# A minibinder against peptidyl-tRNA hydrolase

The starting design was a 74-residue minibinder that laid two helices against a mostly helical patch of peptidyl-tRNA hydrolase.

Target sequence: MVLITRKDLKLSSGKLAAQAGHAAVNCVLTARKLKPRLLEEWRNSGSRKIVCQVNNLEAMKRLYGEARELGLVTEMVKDAGRTEIPAGTITLLGIGPGPRRVIDELTGTLPLVK

Starting binder: MTAFQRRLLARLRRYRKRLAAEAFDPNAPRPLKDVIAEHRFVYQLIDYVRQGRMEELKAYAAEHPEYYDRLISS

Predicted structure:
């Protein structure tokens, strides 16, 4: 599973952690419905999660569309607007769980969040 | 959308689906890197057609003649 944030939002660490957790939960729920065998394989191999970043919303929407059209599990997370950013702001993209080789090839050039 | 653009879109969508199937085929003859890059190229062409951005489509296709040649040959 890869969790992709927006560099341009400059989220606090606490906000980033909450949004990443939200994306991971949504990805698992979607995978449970659509890809239950892939979900089980991912869980049994340590539930690997990588947090990467893209520069802006346009790059995030493009990556979302690419992953979705490949048939990967994808989830966009919107902020509820209770904190540092406007309500409805897309904060995070989750991709997976799914075939590691395909996900890593799609996202492997993205910088990690430090 | 023009009739030409609708036919182009349908062709692009069929080709994209074949690339997606190839990406998940462990016995595919091409490196996964090349399949994913080509899928990304075709996805971008579809997006340009949907938006009517045909001049940008032409410019982008010209940057990737190897993918365009494969698309035409399919």
């Amino acid at each position: 599973m890869v969790l992709i944030t927006r560099k341009d939002l400059k989220l606090s660490s606490g906000k980033l952690a909450a949004q990443a957790g939200h994306a991971a939960v949504n990805c698992v729920l979607t995978a449970r419905k659509l890809k239950p065998r892939l979900l089980e394989e991912w869980r049994n191999s340590g539930s690997r999660k990588i947090v990467c970043q893209v520069n802006n919303l346009e790059a995030m929407k493009r990556l979302y569309g690419e992953a979705r059209e490949l048939g990967l599990v994808t989830e966009m997370v919107k902020d509820a607007g209770r904190t540092e950013i406007p309500a409805g702001t897309i904060t995070l993209l989750g991709i997976g769980p799914g075939p590691r080789r395909v996900i890593d090839e799609l996202t492997g050039t993205l910088p990690l969040v430090k | 959308m023009t009739a030409f653009q609708r036919r182009l879109l349908a062709r692009l969508r069929r080709y994209r689906k074949r690339l997606a199937a190839e990406a998940f085929d462990p016995n595919a003859p091409r490196p996964l890197k090349d399949v994913i890059a080509e899928h990304r190229f075709v996805y971008q062409l579809i997006d340009y057609v949907r938006q009517g951005r045909m001049e940008e489509l032409k410019a982008y296709a010209a940057e990737h003649p190897e993918y365009y040649d494969r698309l035409i040959s399919s």

All structures and outcomes here were computed, and none was checked by experiment.

From binder helix 1, R16 paired with target E69, while A20 and F24 lay against target L70. Along helix 2, binder L32, K33 and I36 gathered around target E105, and binder H39, R40, Y43 and Q44 followed the target helix running from R62 to L70. Each trial made one mutation in the parent sequence, meaning the best design up to that point.

## Trial 1: R16->K

Binder R16, here replaced by lysine, lay against target E69, forming a salt bridge with its side chain and a hydrogen bond with its backbone. Predicted affinity was essentially unchanged, and the parent sequence stayed. Lysine kept only the salt bridge, while binder Y43 gained contact with target R62, so arginine's backbone bond appeared dispensable.

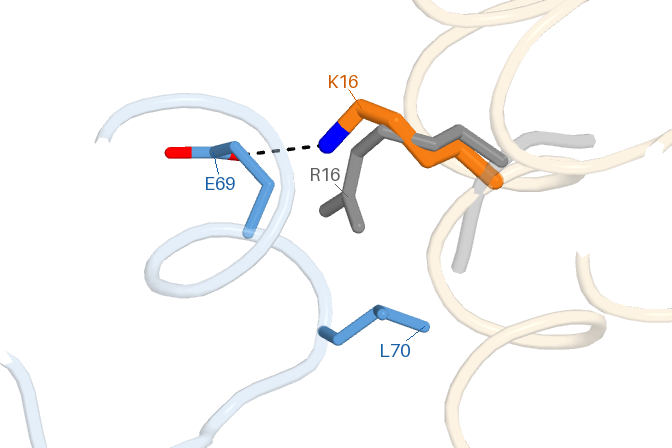
R16->K beside target E69 and L70, with the old side chain in gray, the new one in orange and target residues in blue. In every panel, a dashed line is a polar contact in that particular model; the text follows the consensus of the predictions, so the two can differ.

## Trial 2: H39->V

Valine replaced binder H39, which rested on target E69 and L70. The variant was a poorer predicted binder and was dropped. V39 reached only L70, and binder R16 lost its bond to the E69 backbone, although binder Y43 gained target R62. The short, branched side chain probably covered too little of the target helix.

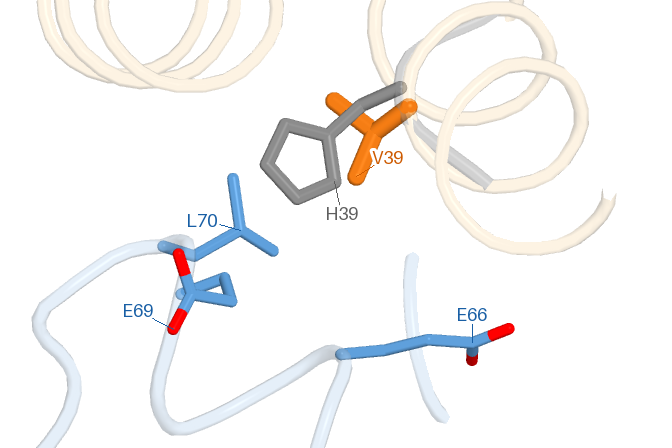
H39->V with target E66, E69 and L70.

## Trial 3: D47->S

Binder D47, in helix 2, only grazed target R62 and was changed to serine. The prediction hardly moved, so aspartate stayed. Serine found no lasting partner, and the hydrogen bond from binder Q44 to R62 disappeared, suggesting that this edge of the interface contributed little.

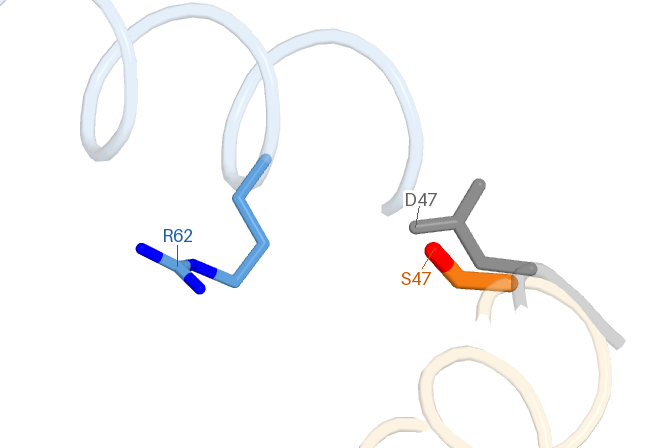
D47->S near target R62.

## Trial 4: Q44->D

Binder Q44, hydrogen-bonded to target R62, became aspartate. Predicted affinity held about level, and the mutation was not kept. D44 formed a salt bridge with R62, but binder R40 now sat close to that same arginine. Repulsion between the two positive charges may have cancelled the gain.

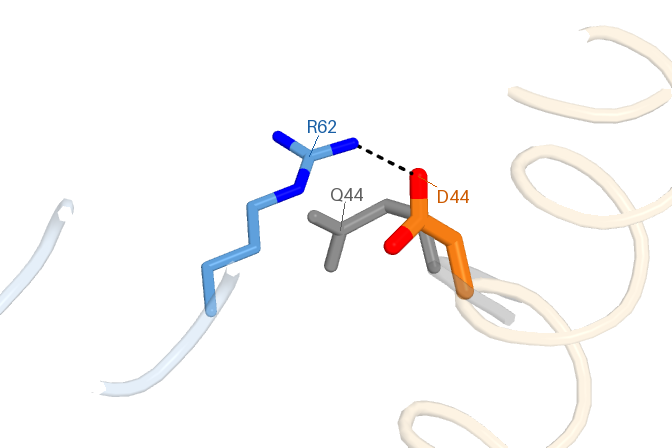
Q44->D beside target R62.

## Trial 5: R16->Y

Tyrosine took the place of binder R16, the salt-bridge partner of target E69. Predicted affinity decreased, and arginine remained. Y16 touched E69 and hydrogen-bonded to it, and binder Y43 picked up target R62, but the salt bridge and backbone bond were gone. The lost charge or an awkward fit of the long ring could have been responsible; this trial did not separate them.

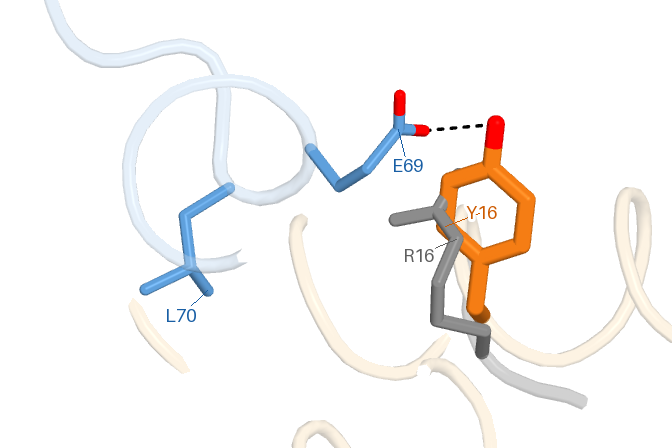
R16->Y with target E69 and L70.

## Trial 6: L32->D

Binder L32, nestled against target R101, V102 and E105, was mutated to aspartate. This gave a far poorer predicted binder, which was discarded. It could not be placed reliably on the target, so its contacts were unknown. A carboxylate would plausibly be unwelcome beside nonpolar V102 and acidic E105.

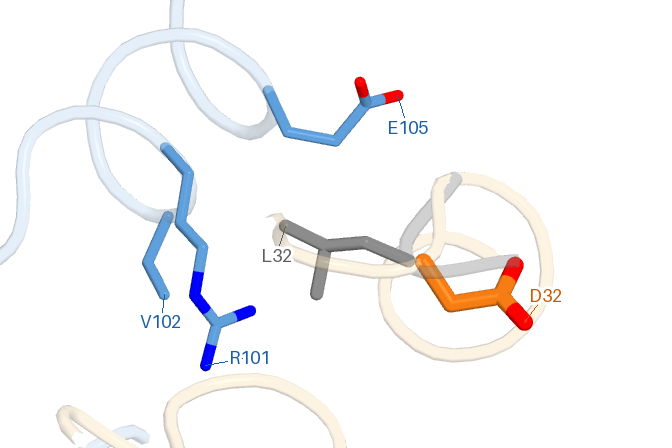
L32->D laid onto the parent's pose, with target R101, V102 and E105.

## Trial 7: A23->L

Leucine replaced binder A23, whose backbone hydrogen-bonded to target R101 from helix 1. Predicted affinity decreased sharply, and alanine stayed. No dependable model of the complex emerged to explain why. Leucine offers the same backbone groups, so its bulk may have prevented a close approach.

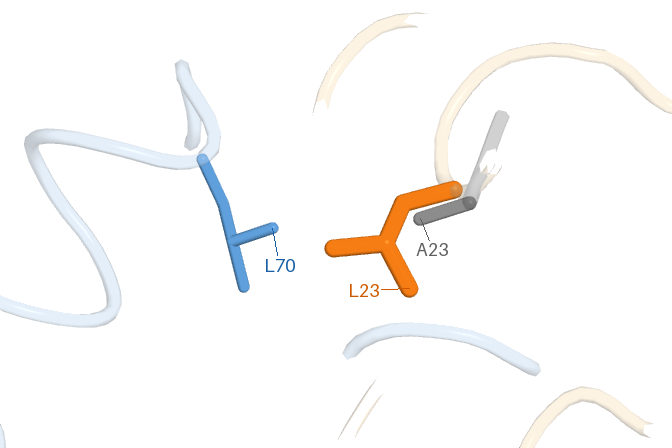
A23->L superposed on the parent's pose, near target L70.

## Trial 8: L32->H

Histidine was tried at binder L32, against target R101, V102 and E105. The result was a poorer predicted binder and was set aside. H32 retained only R101, while binder I36 shifted from target L70 to V102. A polar ring probably suited the surface around V102 less well than an aliphatic side chain.

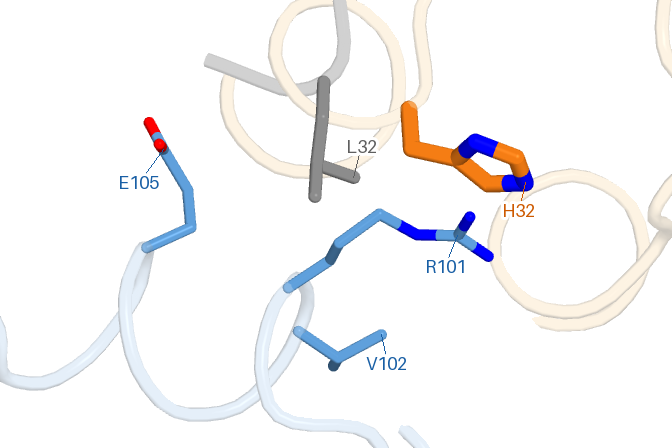
L32->H with target R101, V102 and E105.

## Trial 9: R40->F

Binder R40 lay along target E66, formed a salt bridge with it and hydrogen-bonded to the backbone of target L106. With phenylalanine there, predicted affinity decreased, so the parent sequence stood. F40 still touched E66, but both polar links vanished, as did the bond from binder Q44 to target R62. Surface contact alone apparently could not replace them.

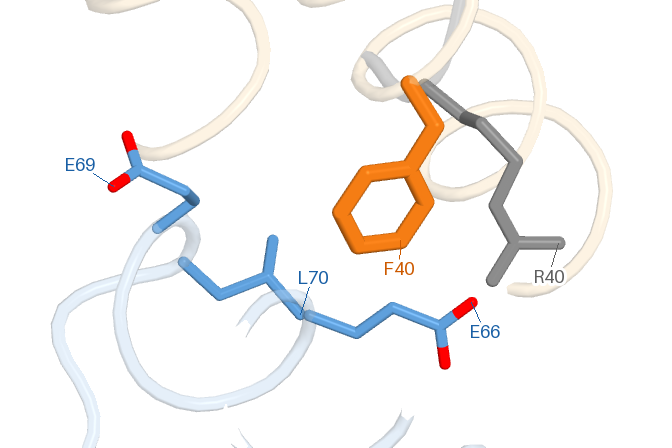
R40->F with target E66, E69 and L70, the parent binder laid onto the new pose.

## Trial 10: R40->V

Next, binder R40, spanning target E66 and L106, became valine. The variant was a much poorer predicted binder and was not retained. Its position on the target was too uncertain to read. Valine lacks arginine's reach and charge and is less favorable in a helix, any of which might have mattered.

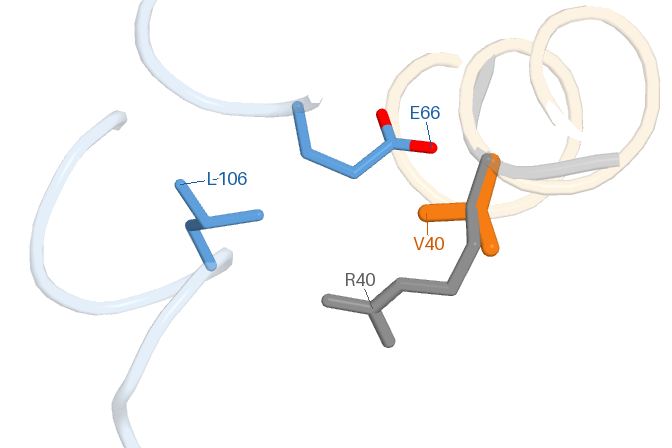
R40->V with target E66 and L106.

## Trial 11: R40->D

Aspartate reversed the charge of binder R40, the partner of target E66 and the L106 backbone. A large decrease in predicted affinity ruled it out. Again there was no trustworthy bound arrangement, though an acid facing E66 would be expected to turn attraction into repulsion.

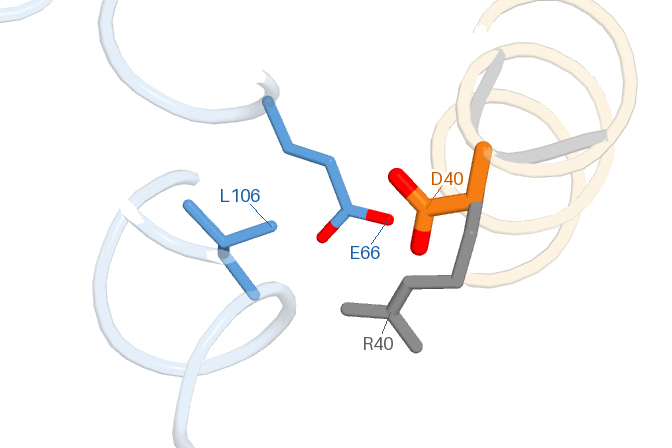
R40->D laid onto the parent's pose, with target E66 and L106.

## Trial 12: R40->N

Asparagine put a neutral amide where binder R40 had linked target E66 and L106. It made a poorer predicted binder, leaving arginine in place. N40 touched E66 but formed neither the salt bridge nor the backbone bond. Together, the substitutions here suggested a need for both length and positive charge.

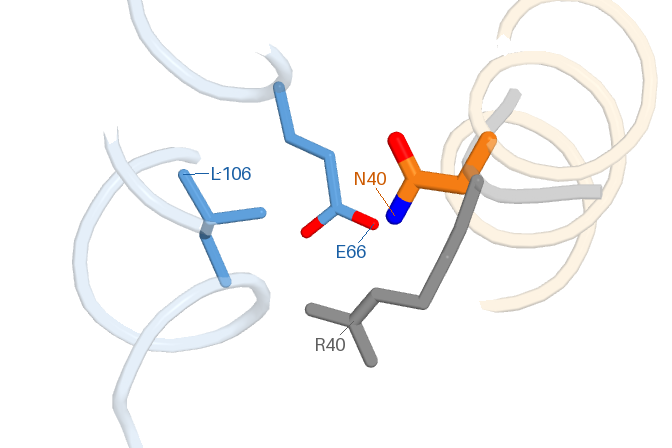
R40->N with target E66 and L106.

## Trial 13: F24->W

Binder F24, seated among target L70, L72, P99 and V102, was enlarged to tryptophan. Predicted affinity increased, and the variant became the parent sequence. W24 kept L72 and P99, gave up V102, reached target L38 and G71, and hydrogen-bonded to the L70 backbone. The indole likely filled more of this largely nonpolar site, while offering an NH donor that phenylalanine lacks.

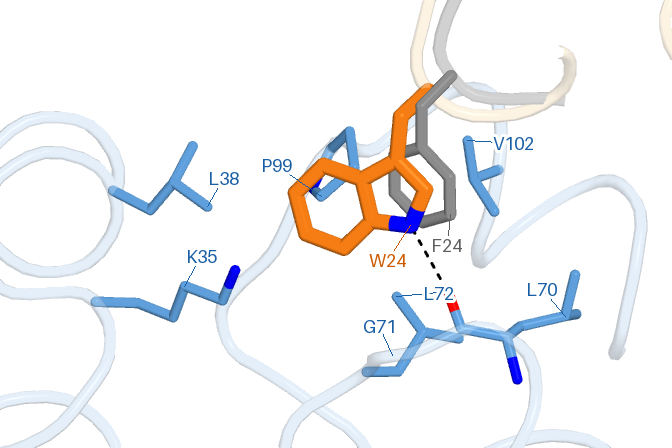
F24->W among target K35, L38, L70, G71, L72, P99 and V102.

## Trial 14: R16->H

With W24 in place, histidine replaced binder R16, which still engaged the side chain and backbone of target E69. This was a better predicted binder and was carried forward as the parent sequence. H16 simply rested against E69, without the salt bridge or hydrogen bond, so its contacts did not explain the gain. Charge was evidently unnecessary here, hinting that tyrosine's trouble had been fit, although it was tested in a different parent.

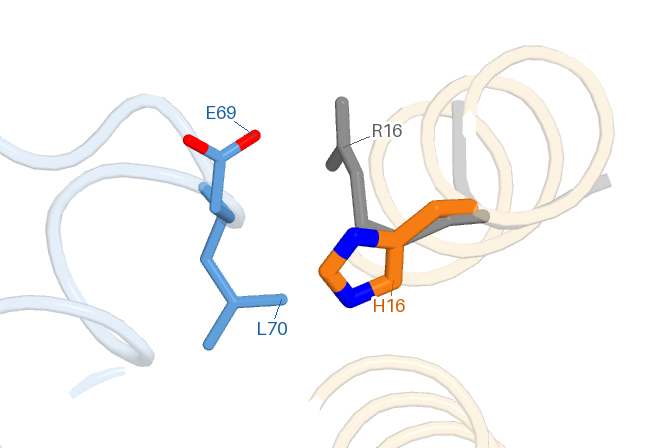
R16->H beside target E69 and L70.

## Trial 15: H39->F

In the new parent sequence, binder H39 touched target E69 and L70 and also hydrogen-bonded to the E69 backbone. Changing it to phenylalanine left predicted affinity about the same, and histidine stayed. F39 lost the bond, kept both neighbors and added target E66. Broader ring contact may have made up the difference.

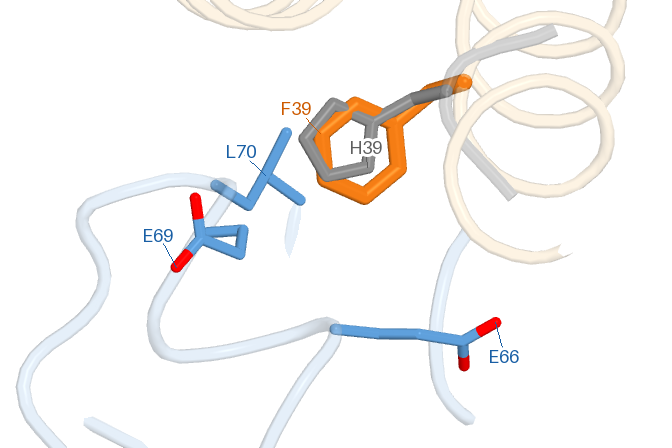
H39->F with target E66, E69 and L70.

## Trial 16: L32->V

Binder L32, still against target R101, V102 and E105, was shortened to valine. The variant was a comparable predicted binder and was not adopted. V32 touched only V102. Since histidine had kept only R101 and fared worse, nonpolar contact with V102 seemed to be this position's main job.

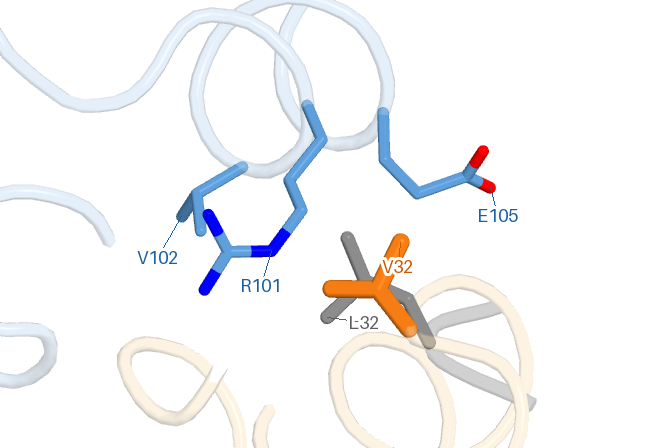
L32->V with target R101, V102 and E105.

## Trial 17: H39->V

Valine was tried again at binder H39, which now bonded to the target E69 backbone besides touching E69 and L70. Predicted affinity decreased steeply, and the mutation was rejected. V39 held only L70, and binder W24 lost target G71. The penalty exceeded that in trial 2, perhaps because histidine now had a hydrogen bond to lose and valine, unlike phenylalanine, offered nothing in exchange.

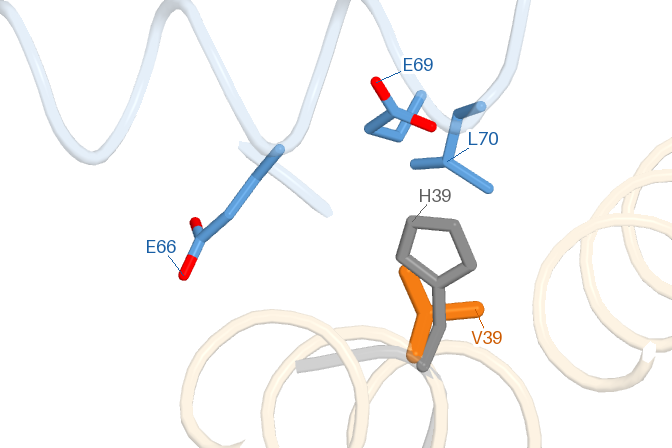
H39->V in the later parent, with target E66, E69 and L70.

## The final design: R16->H + F24->W

The best design overall carried R16->H + F24->W and was a far better predicted binder than the start.

Final sequence: MTAFQRRLLARLRRYHKRLAAEAWDPNAPRPLKDVIAEHRFVYQLIDYVRQGRMEELKAYAAEHPEYYDRLISS

Its interface was modelled with confidence. In it, binder W24 also touched target K35 and made a backbone hydrogen bond to target R101.

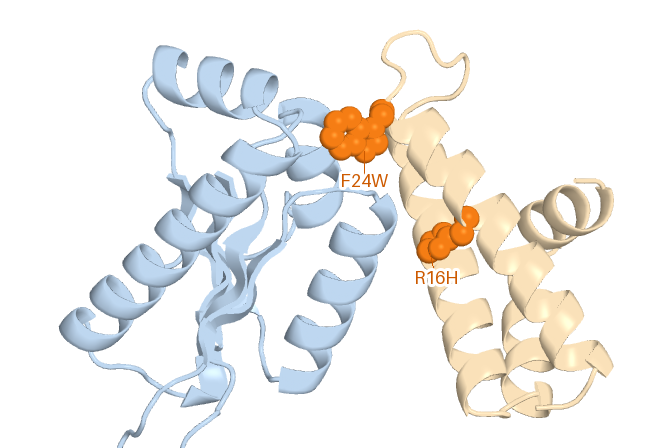
The final complex, with the target in pale blue, the binder in pale orange and the side chains from R16->H + F24->W as orange spheres.

## What this target wants

The predictions favored an interface carried by binder positions 24, 32, 39 and 40. At 24 they preferred tryptophan, lying against target L72 and P99 and bonding to the L70 backbone. Position 32 called for an aliphatic residue, leucine or valine, against target V102. Position 39 suited a ring, histidine or phenylalanine, across target E69 and L70. At 40, arginine linking target E66 to the L106 backbone outperformed every replacement tried.

Elsewhere on the binder, histidine was favored at 16 alongside W24, while the mutations at 44 and 47 made little difference. The predictions argued against leucine in place of the small A23, polar or acidic residues at 32, valine at 39, tyrosine at 16 and, especially, valine or aspartate at 40. Salt bridges alone were an unreliable guide: predicted affinity stayed level when one was added at 44 and increased when histidine removed one at 16.